# A nanobody and a PPC domain, side chain by side chain

Our target was a PPC domain-containing protein from the Terrabacteria group.

Target sequence: MRVSTTSAGKVVLVRFDPDEDLLVGLRGAVEAAGLRQAAIVSGVGSLRRFRAHVVGKPELPTVDKFFQGEGPYDILAVTGLVIASRVHAHITVANTERTLGGHLEEGCRVLTFAVVTLLELPEAEIAGWDSVGPLR

Starting nanobody sequence: EVQLVESGGGLVQPGRSLTLSCAASGFIDDDYFMGWYRQAPGKQRELVAAIVDNIIVYADSVKGRFTISRDNAKNSIYLQMNSLRPEDTALYYCARGEWDEFGGPKYVWGQGTQVTVSS

Folding the sequences together gives this model.
């Protein structure tokens, strides 16, 4: 296990309009705000289309299983990290039939609006923390 | 290999306008992240404006003064810079960004065009 301690930096709020892509927009927002390391701490809104991936087997090396859905979804959560300005986010969505979640992919189109909140972690030493396997 | 060529830089007085152009030698369409970045002496390169799909993003310092646009038929992007200030003085770069599955963004950069705002 590895621990890194940092102070909190600025809070960045990202407001999405209908038909904007969540991942595409988050990448743009990270660039515009000059974020290097950050936590993605919440997201609310709705989608007309959902796309994500999950791990496909319980052993290493694993594989990614991609899936998508058309139709309305409420966004229940957007969580994750920004590491070296790269977005690594997970999303949870629901409608009247199901709840789904996974690693955020391009293809999540906003229906009504979305608001995602990021917290800058200006001195966090977390390079490579989202890499598979032991840190070395 | 895609090459990006910026043009339209120059010396201008504060409060005036300038239009930058970036021509790509390869295909650019709505799926490419296209951006204008700038680097002032002694500062890190920063995003000024970007366009991808139906999303346009501006840095706070230029919002309301600068406008990015794209012409897919000409494989070009533009930056209309209005109400220029001395702090806008920088070398301006055009960039095309691509993401891979596990990596951060990979950029193709132009050589840059100088904008100097001075009396």
């Amino acid at each position: 296990m590895r621990v890194s301690t940092t102070s909190a930096g600025k809070v960045v709020l990202v407001r999405f309009d209908p038909d904007e892509d969540l991942l595409v927009g988050l990448r743009g927002a990270v660039e515009a705000a000059g974020l290097r390391q950050a936590a993605i701490v919440s997201g609310v809104g709705s989608l007309r289309r959902f796309r994500a991936h999950v791990v496909g087997k319980p052993e290493l090396p694993t594989v990614d299983k991609f899936f998508q859905g058309e139709g309305p979804y409420d966004i229940l959560a957007v969580t994750g990290l920004v590491i070296a300005s790269r977005v690594h986010a997970h999303i949870t969505v629901a409608n009247t039939e199901r709840t789904l979640g996974g690693h955020l992919e391009e293809g999540c189109r906003v229906l009504t609006f979305a608001v995602v909140t990021l917290l800058e972690l200006p001195e966090a030493e977390i390079a490579g923390w989202d890499s598979v396997g032991p840190l070395r | 290999e895609v090459q990006l060529v910026e043009s339209g830089g120059g010396l201008v007085q504060p409060g005036r306008s300038l239009t930058l152009s970036c021509a790509a030698s390869g295909f650019i369409d709505d799926d490419y992240f296209m951006g204008w970045y700038r680097q002032a002496p002694g500062k890190q390169r920063e995003l000024v404006a970007a366009i991808v799909d139906n999303i346009i993003v501006y840095a706070d310092s230029v919002k309301g003064r600068f406008t990015i646009s794209r012409d897919n038929a000409k494989n070009s992007i533009y930056l209309q810079m209005n109400s220029l200030r001395p702090e806008d003085t920088a070398l301006y770069y055009c960039a095309r960004g691509e993401w891979d599955e596990f990596g951060g963004p990979k950029y193709v950069w132009g050589q840059g065009t100088q904008v100097t705002v001075s009396s």

Every structure here was computed rather than measured, so take each effect on binding as a prediction.

## CDR2, CDR3 and the target helix

The first variant combined two substitutions in the binder, V57I in CDR2 and F102D in CDR3. Put simply, the pair was predicted to make the nanobody stick more tightly. Val57 had rested against Gly28 and Ala32 in a target helix, and Ile57 kept only the Gly28 contact. Position 102 just grazed the target's Arg86, whether it held phenylalanine or aspartate. These contacts did not explain the gain, and we cannot credit either substitution alone. Both went forward in the current lead.

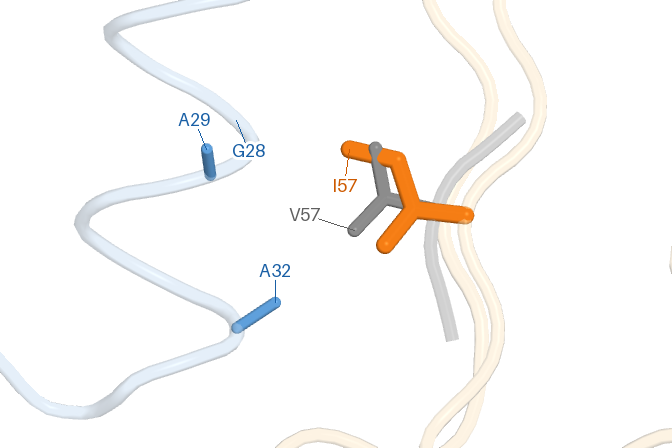
V57I is shown near target Gly28, Ala29 and Ala32, with the old side chain in gray, the new one in orange and the target's residues in blue. Dashes in these pictures mark polar contacts in a single prediction; the text counts only contacts that most of the models share.

Next came P105L, in CDR3. According to the model, binding moved upward relative to the current lead. Proline had touched Ser85 in a target loop, whereas leucine lay against Glu31 on the helix. Remember that glutamate has a short hydrocarbon stem beneath its charged tip, which may have offered leucine a suitable surface. Removing proline could also have freed the backbone. Leu105 was carried forward.

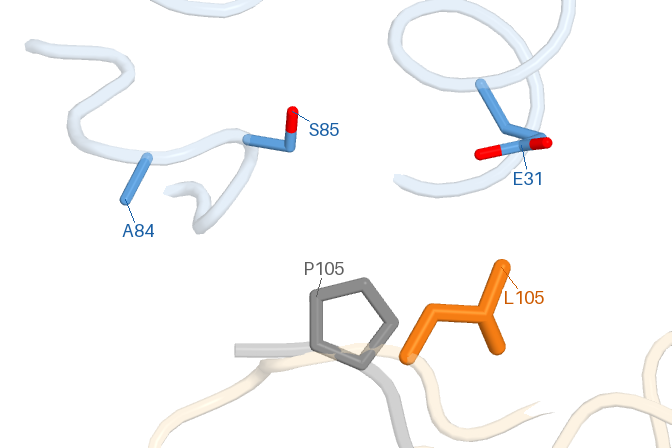
P105L is shown with target Glu31, Ala84 and Ser85.

At the same position, L105K went down as a predicted regression from the current lead. Lysine formed a salt bridge with target Glu31, and the binder's Tyr37 and Leu47 gained packing against that glutamate. But the binder's Tyr107 lost its packing there, and its Phe33 lost touch with target Gly28. Apparently the new charge pair did not make up for the fit around leucine.

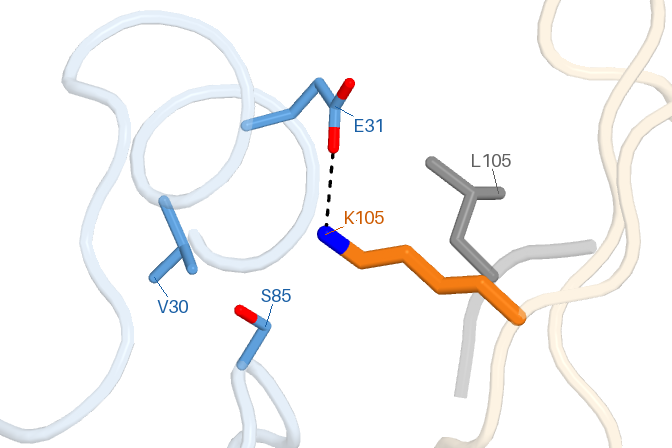
L105K is shown with target Val30, Glu31 and Ser85.

## Around the target's Arg109 and Arg86

Over in CDR2, the substitution D53Y was predicted to make the binder stick far less tightly. Asp53 had formed a salt bridge with Arg109 in a target loop. Tyrosine instead leaned on target Glu20 and Val24 and hydrogen-bonded to the backbone of Asp21.

The neighbors changed as well. Binder Asp31 paired with Arg109, and binder Asn54 traded its hydrogen bond to the backbone of target Asp19 for one to Asp17. The binder's Val52 and Ile55 lost their contacts with Val24 and Glu20, respectively. The likely reading is that the bulky ring was accommodated only by unsettling the rest of CDR2.

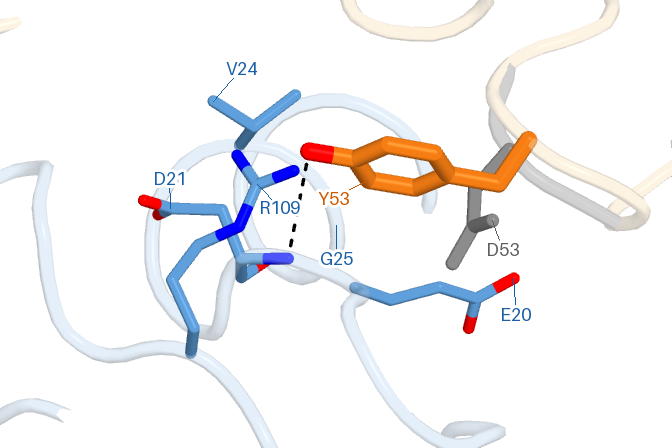
D53Y is shown with target Glu20, Asp21, Val24, Gly25 and Arg109, with the old binder laid onto the new pose.

The next variant moved a negative charge along CDR3, through D102G and G104D. Modelled binding went neither appreciably up nor down. Gly102 stayed at the fringe of Arg86, on a target strand, while Asp104 turned glycine's faint contact with that arginine into packing and a salt bridge. An attractive new contact thus brought no net benefit in this pairing, and neither substitution was kept.

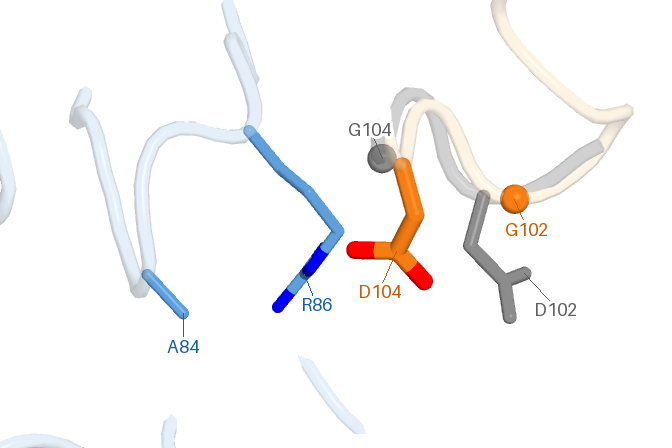
G104D and D102G are shown with target Ala84 and Arg86.

## Facing the helix at Val24, Gly28 and Glu31

Now to CDR1, where F33V registered as a large predicted step back from the current lead. The ring of Phe33 had lain across target Gly28 and Glu31. With valine, the nanobody could not be placed reliably on the target, so there were no new contacts to interpret. A glycine leaves an open patch on a helix, and valine may have been too short to cover it as the ring had.

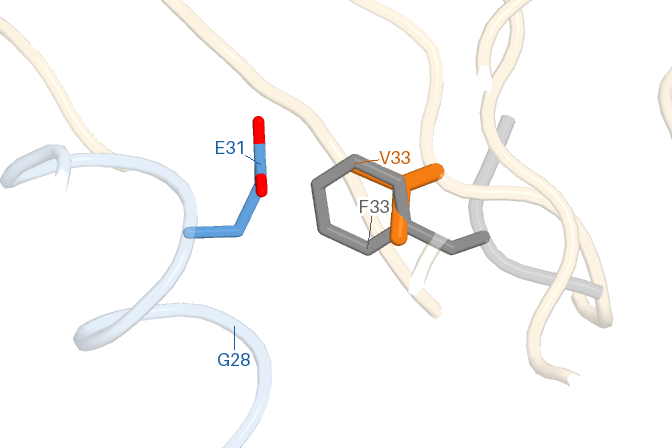
F33V is shown with target Gly28 and Glu31.

Another variant paired F33I with I55V in CDR2. In plain terms, its computed grip on the target was much weaker. In the current lead, Phe33 met the helix and Ile55 nestled against target Glu20 and Val24, but the variant gave no trustworthy bound arrangement. That was consistent with a need for the ring at position 33, although shortening Ile55 may have contributed too.

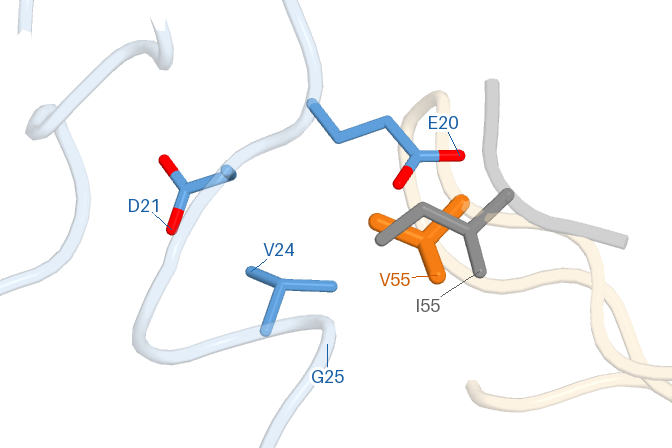
I55V is shown with target Glu20, Asp21, Val24 and Gly25.

Back in CDR3, L105R sent modelled binding sharply downward from the current lead. Where leucine had sat snugly against target Glu31, arginine hardly made contact. You might expect opposite charges to attract, but a long, flexible side chain has to adopt the right geometry and give up some bound water to benefit. The lost packing probably mattered, though it did not readily account for the size of the drop.

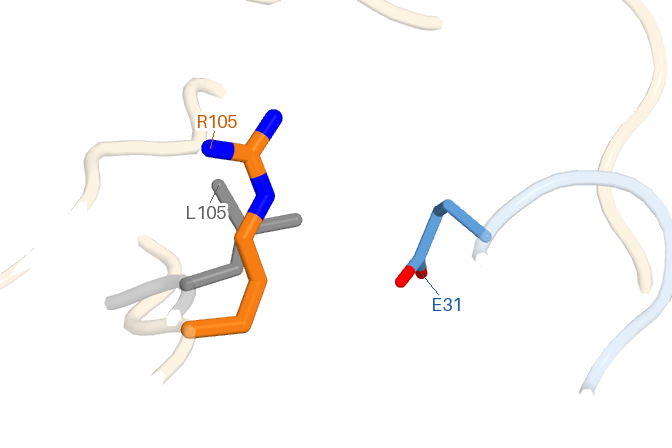
L105R is shown with target Glu31.

Then came L105Q, which counted as a predicted regression. Glutamine only brushed target Glu31 and Ser85. Binder Tyr37 gained packing against Glu31, while binder Phe33 lost its contact with Gly28. Lysine, arginine and glutamine had now all fallen short of leucine, suggesting that this position preferred a nonpolar side chain despite its acidic neighbor.

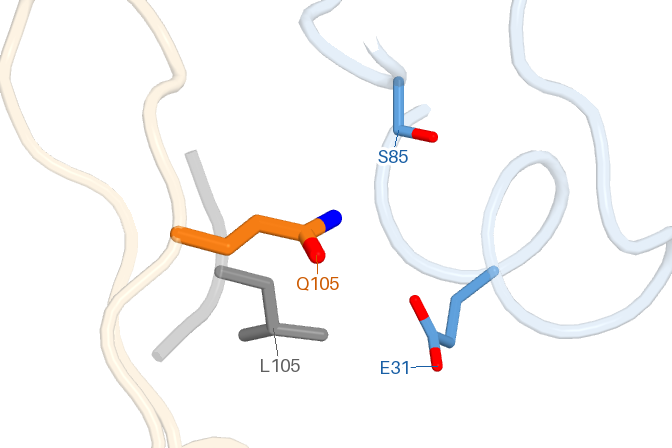
L105Q is shown with target Glu31 and Ser85.

## CDR2 and the target loops

The following variant carried D53G together with L105V. Put simply, it was predicted to hold the target far less tightly. Gly53 gave up the salt bridge to target Arg109 and found no lasting contact in its place, while Val105 still rested against Glu31. Hydrogen bonds also disappeared from binder Tyr37 to target Glu31 and from binder Asn54 to the backbone of target Asp19. The contacts cast suspicion on position 53, but the two substitutions were not separated.

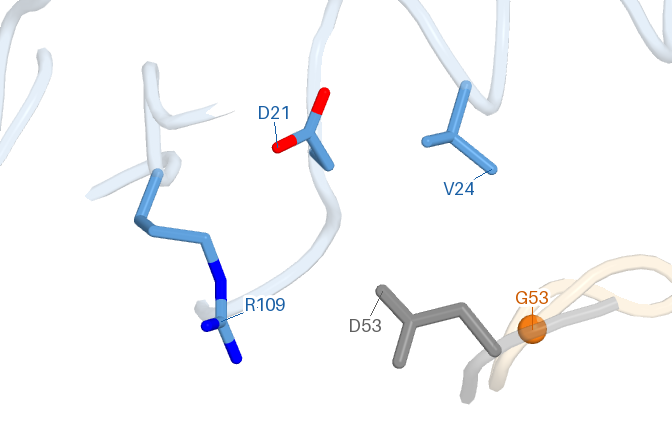
D53G is shown with target Asp21, Val24 and Arg109.

Next door, N54K moved computed binding a long way down. Asn54 had hydrogen-bonded to target Asp19, including its backbone, and lain against Glu20. Lysine offered a salt bridge to Asp19, but it also brought a positive charge close to target Arg109. Farther away, the binder's Phe33 and Tyr107 lost packing against Gly28 and Glu31, respectively. A small neutral amide seemed better suited to this patch of mixed charges, and Asn54 stayed.

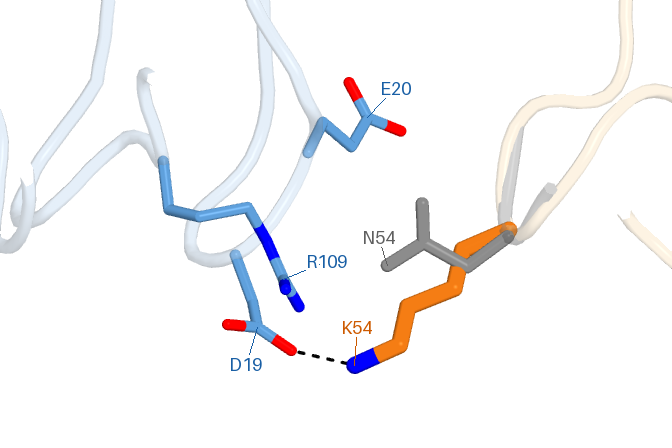
N54K is shown with target Asp19, Glu20 and Arg109.

## CDR3 between the target's Arg86 and Glu31

The substitution G104A came in as a predicted improvement on the current lead. Glycine had scarcely reached target Arg86, whereas alanine settled against it. The added methyl group may have filled a small gap, and because alanine allows fewer backbone shapes than glycine, it may also have steadied the loop. Ala104 became part of the current lead.

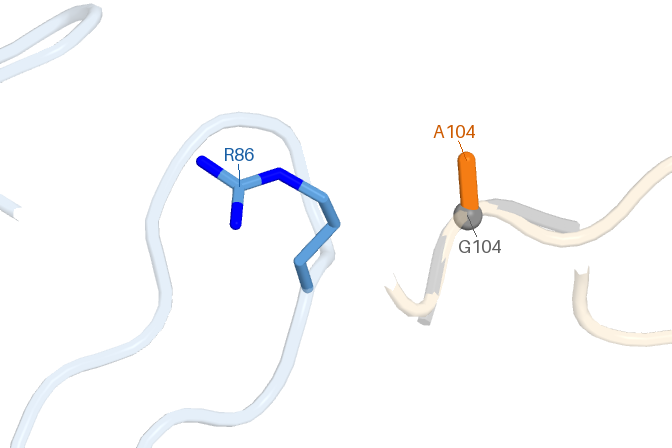
G104A is shown with target Arg86.

On that background, Y107K was predicted to make the binder stick more tightly. Tyrosine had both hydrogen-bonded to target Glu31 and pressed against it. Lysine replaced those contacts with a salt bridge, and it was carried forward. Recall that a lysine at position 105 had reached the same glutamate and fared worse. Position 107 was perhaps better placed to meet the charged tip, and using it left the Leu105 contact intact.

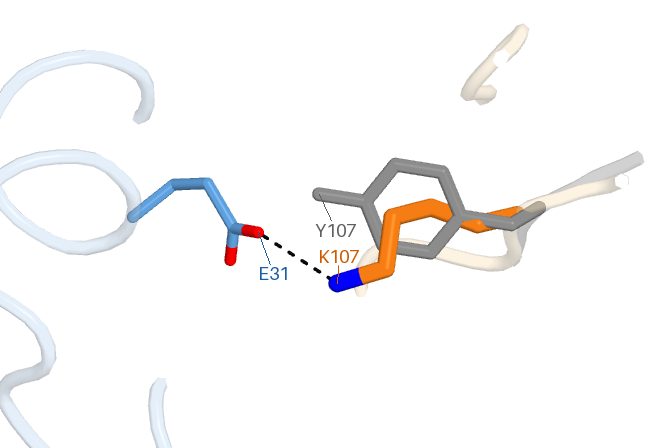
Y107K is shown with target Glu31.

## Across the three CDRs

In CDR1, D30E left modelled binding about level with the current lead. Neither aspartate nor glutamate made a persistent contact with the target from this position. Binder Tyr37 picked up packing against target Glu31, with no evident benefit. That was unsurprising for a substitution that preserved charge outside the contact surface, and Asp30 was retained.

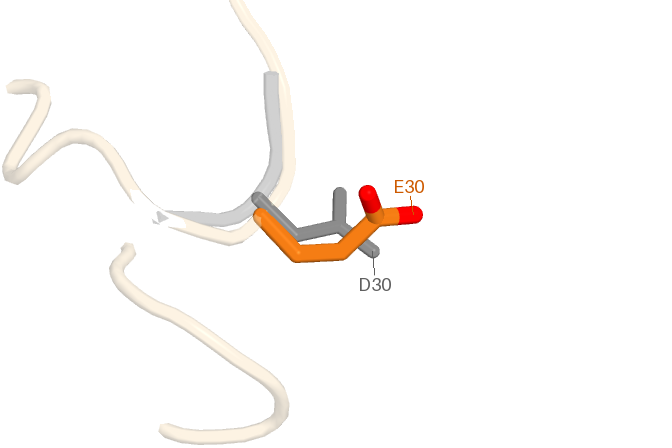
D30E is shown, with no target residue close enough to be drawn.

In CDR3, L105F registered as essentially no predicted change. Phenylalanine lay against target Glu31 just as leucine had. This supported the idea that position 105 suited a sizeable nonpolar side chain, whether branched or aromatic. The current lead kept its leucine.

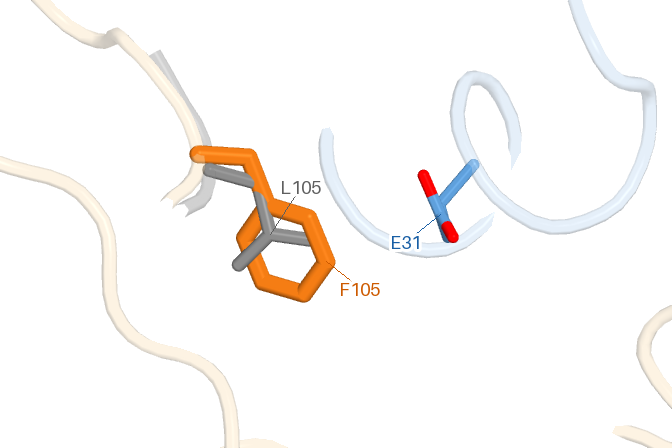
L105F is shown with target Glu31.

With D53E in CDR2, the binder was predicted to stick about as well as before. Yet the salt bridge to target Arg109 was gone. Glutamate instead touched target Val24 and sat near the like charges of target Asp21 and Glu106. The contacts did not readily explain the tie, unless the new packing offset those costs. So we cannot call the Arg109 salt bridge indispensable, even though Asp53 remained in the current lead.

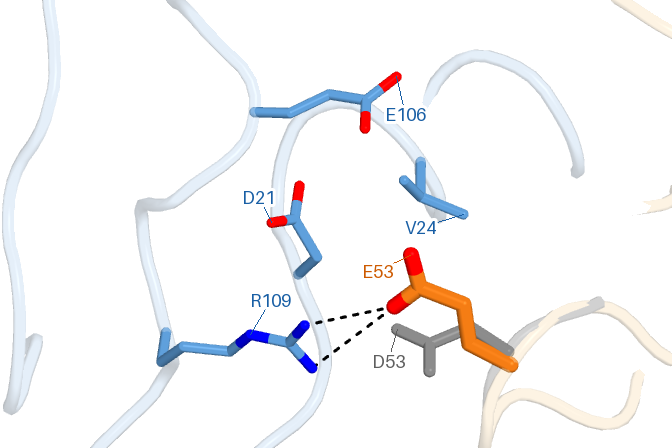
D53E is shown with target Asp21, Val24, Glu106 and Arg109.

## CDR3 beside the target's Arg27 and Arg86

After G103W, the model put binding far below that of the current lead. Gly103 had skimmed target Arg27, Ser85 and Arg86. Tryptophan leaned against Arg27, and binder Phe33 gained contact with target Gly28, so the contacts alone did not explain the loss. Possibly the loop needed glycine's small size or its backbone freedom at this point.

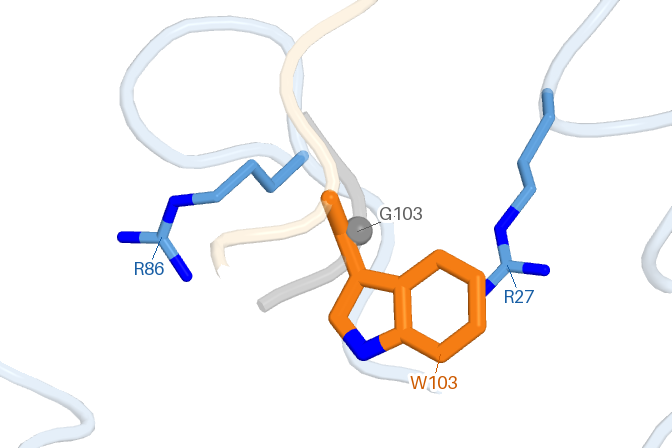
G103W is shown with target Arg27 and Arg86.

The substitution D102G, this time on its own, amounted to no real predicted change from the current lead. Aspartate and glycine each made only glancing contact with target Arg86. The negative charge at position 102 therefore seemed to contribute little in this background, and the substitution was not adopted.

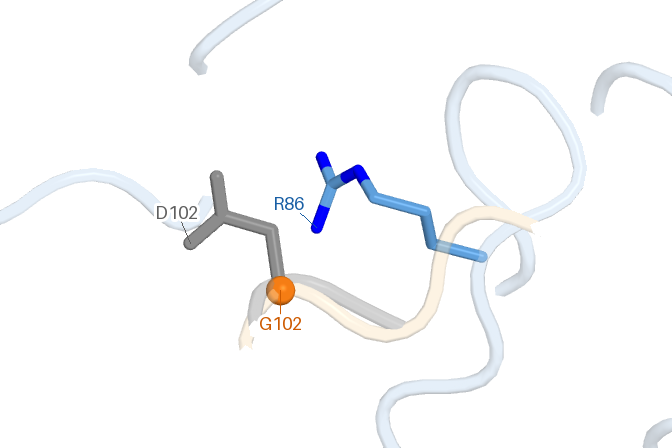
D102G is shown with target Arg86.

## The interface as a whole

The best design overall was the one that emerged from the Y107K variant, carrying V57I, F102D, G104A, P105L and Y107K. Its predicted binding was far better than that of the starting nanobody, and its interface was modelled with confidence.

Final sequence: EVQLVESGGGLVQPGRSLTLSCAASGFIDDDYFMGWYRQAPGKQRELVAAIVDNIIIYADSVKGRFTISRDNAKNSIYLQMNSLRPEDTALYYCARGEWDEDGALKKVWGQGTQVTVSS

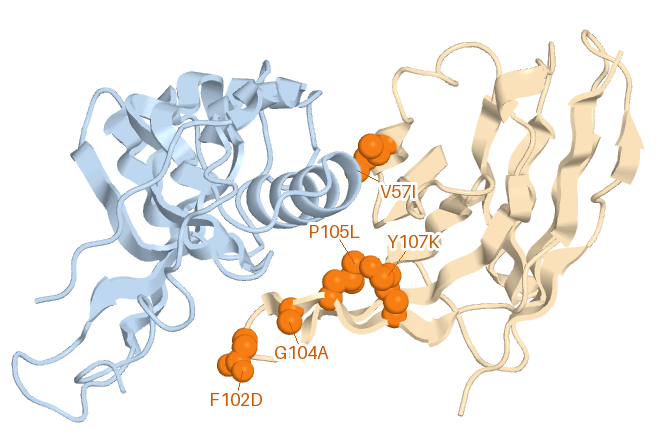
The whole final complex is shown with the target in pale blue, the binder in pale orange and the side chains that differ from the start as orange spheres.

So what did this target want from a binder? The predictions favored surrounding the target's Glu31 with complementary chemistry: an aromatic ring from Phe33, a hydrogen bond from Tyr37, leucine or phenylalanine at position 105, and a lysine at 107. Along the same helix, the binder's Leu47, Val52, Ile55, Ile57 and Trp99 supplied packing, though none was tested alone.

At the target's loops, the predictions favored an acidic residue at binder position 53 and a hydrogen-bonding asparagine at 54. Near the target's Arg86 they favored small residues, with glycine at binder position 103 and alanine at 104, while 102 accepted either aspartate or glycine.

They weighed against shrinking Phe33, placing a bulky ring at 53 or 103, putting lysine at 54, or putting a long polar side chain at 105. Above all, a new salt bridge was no guarantee of better predicted binding. Its value appeared to depend on where it came from and what it displaced.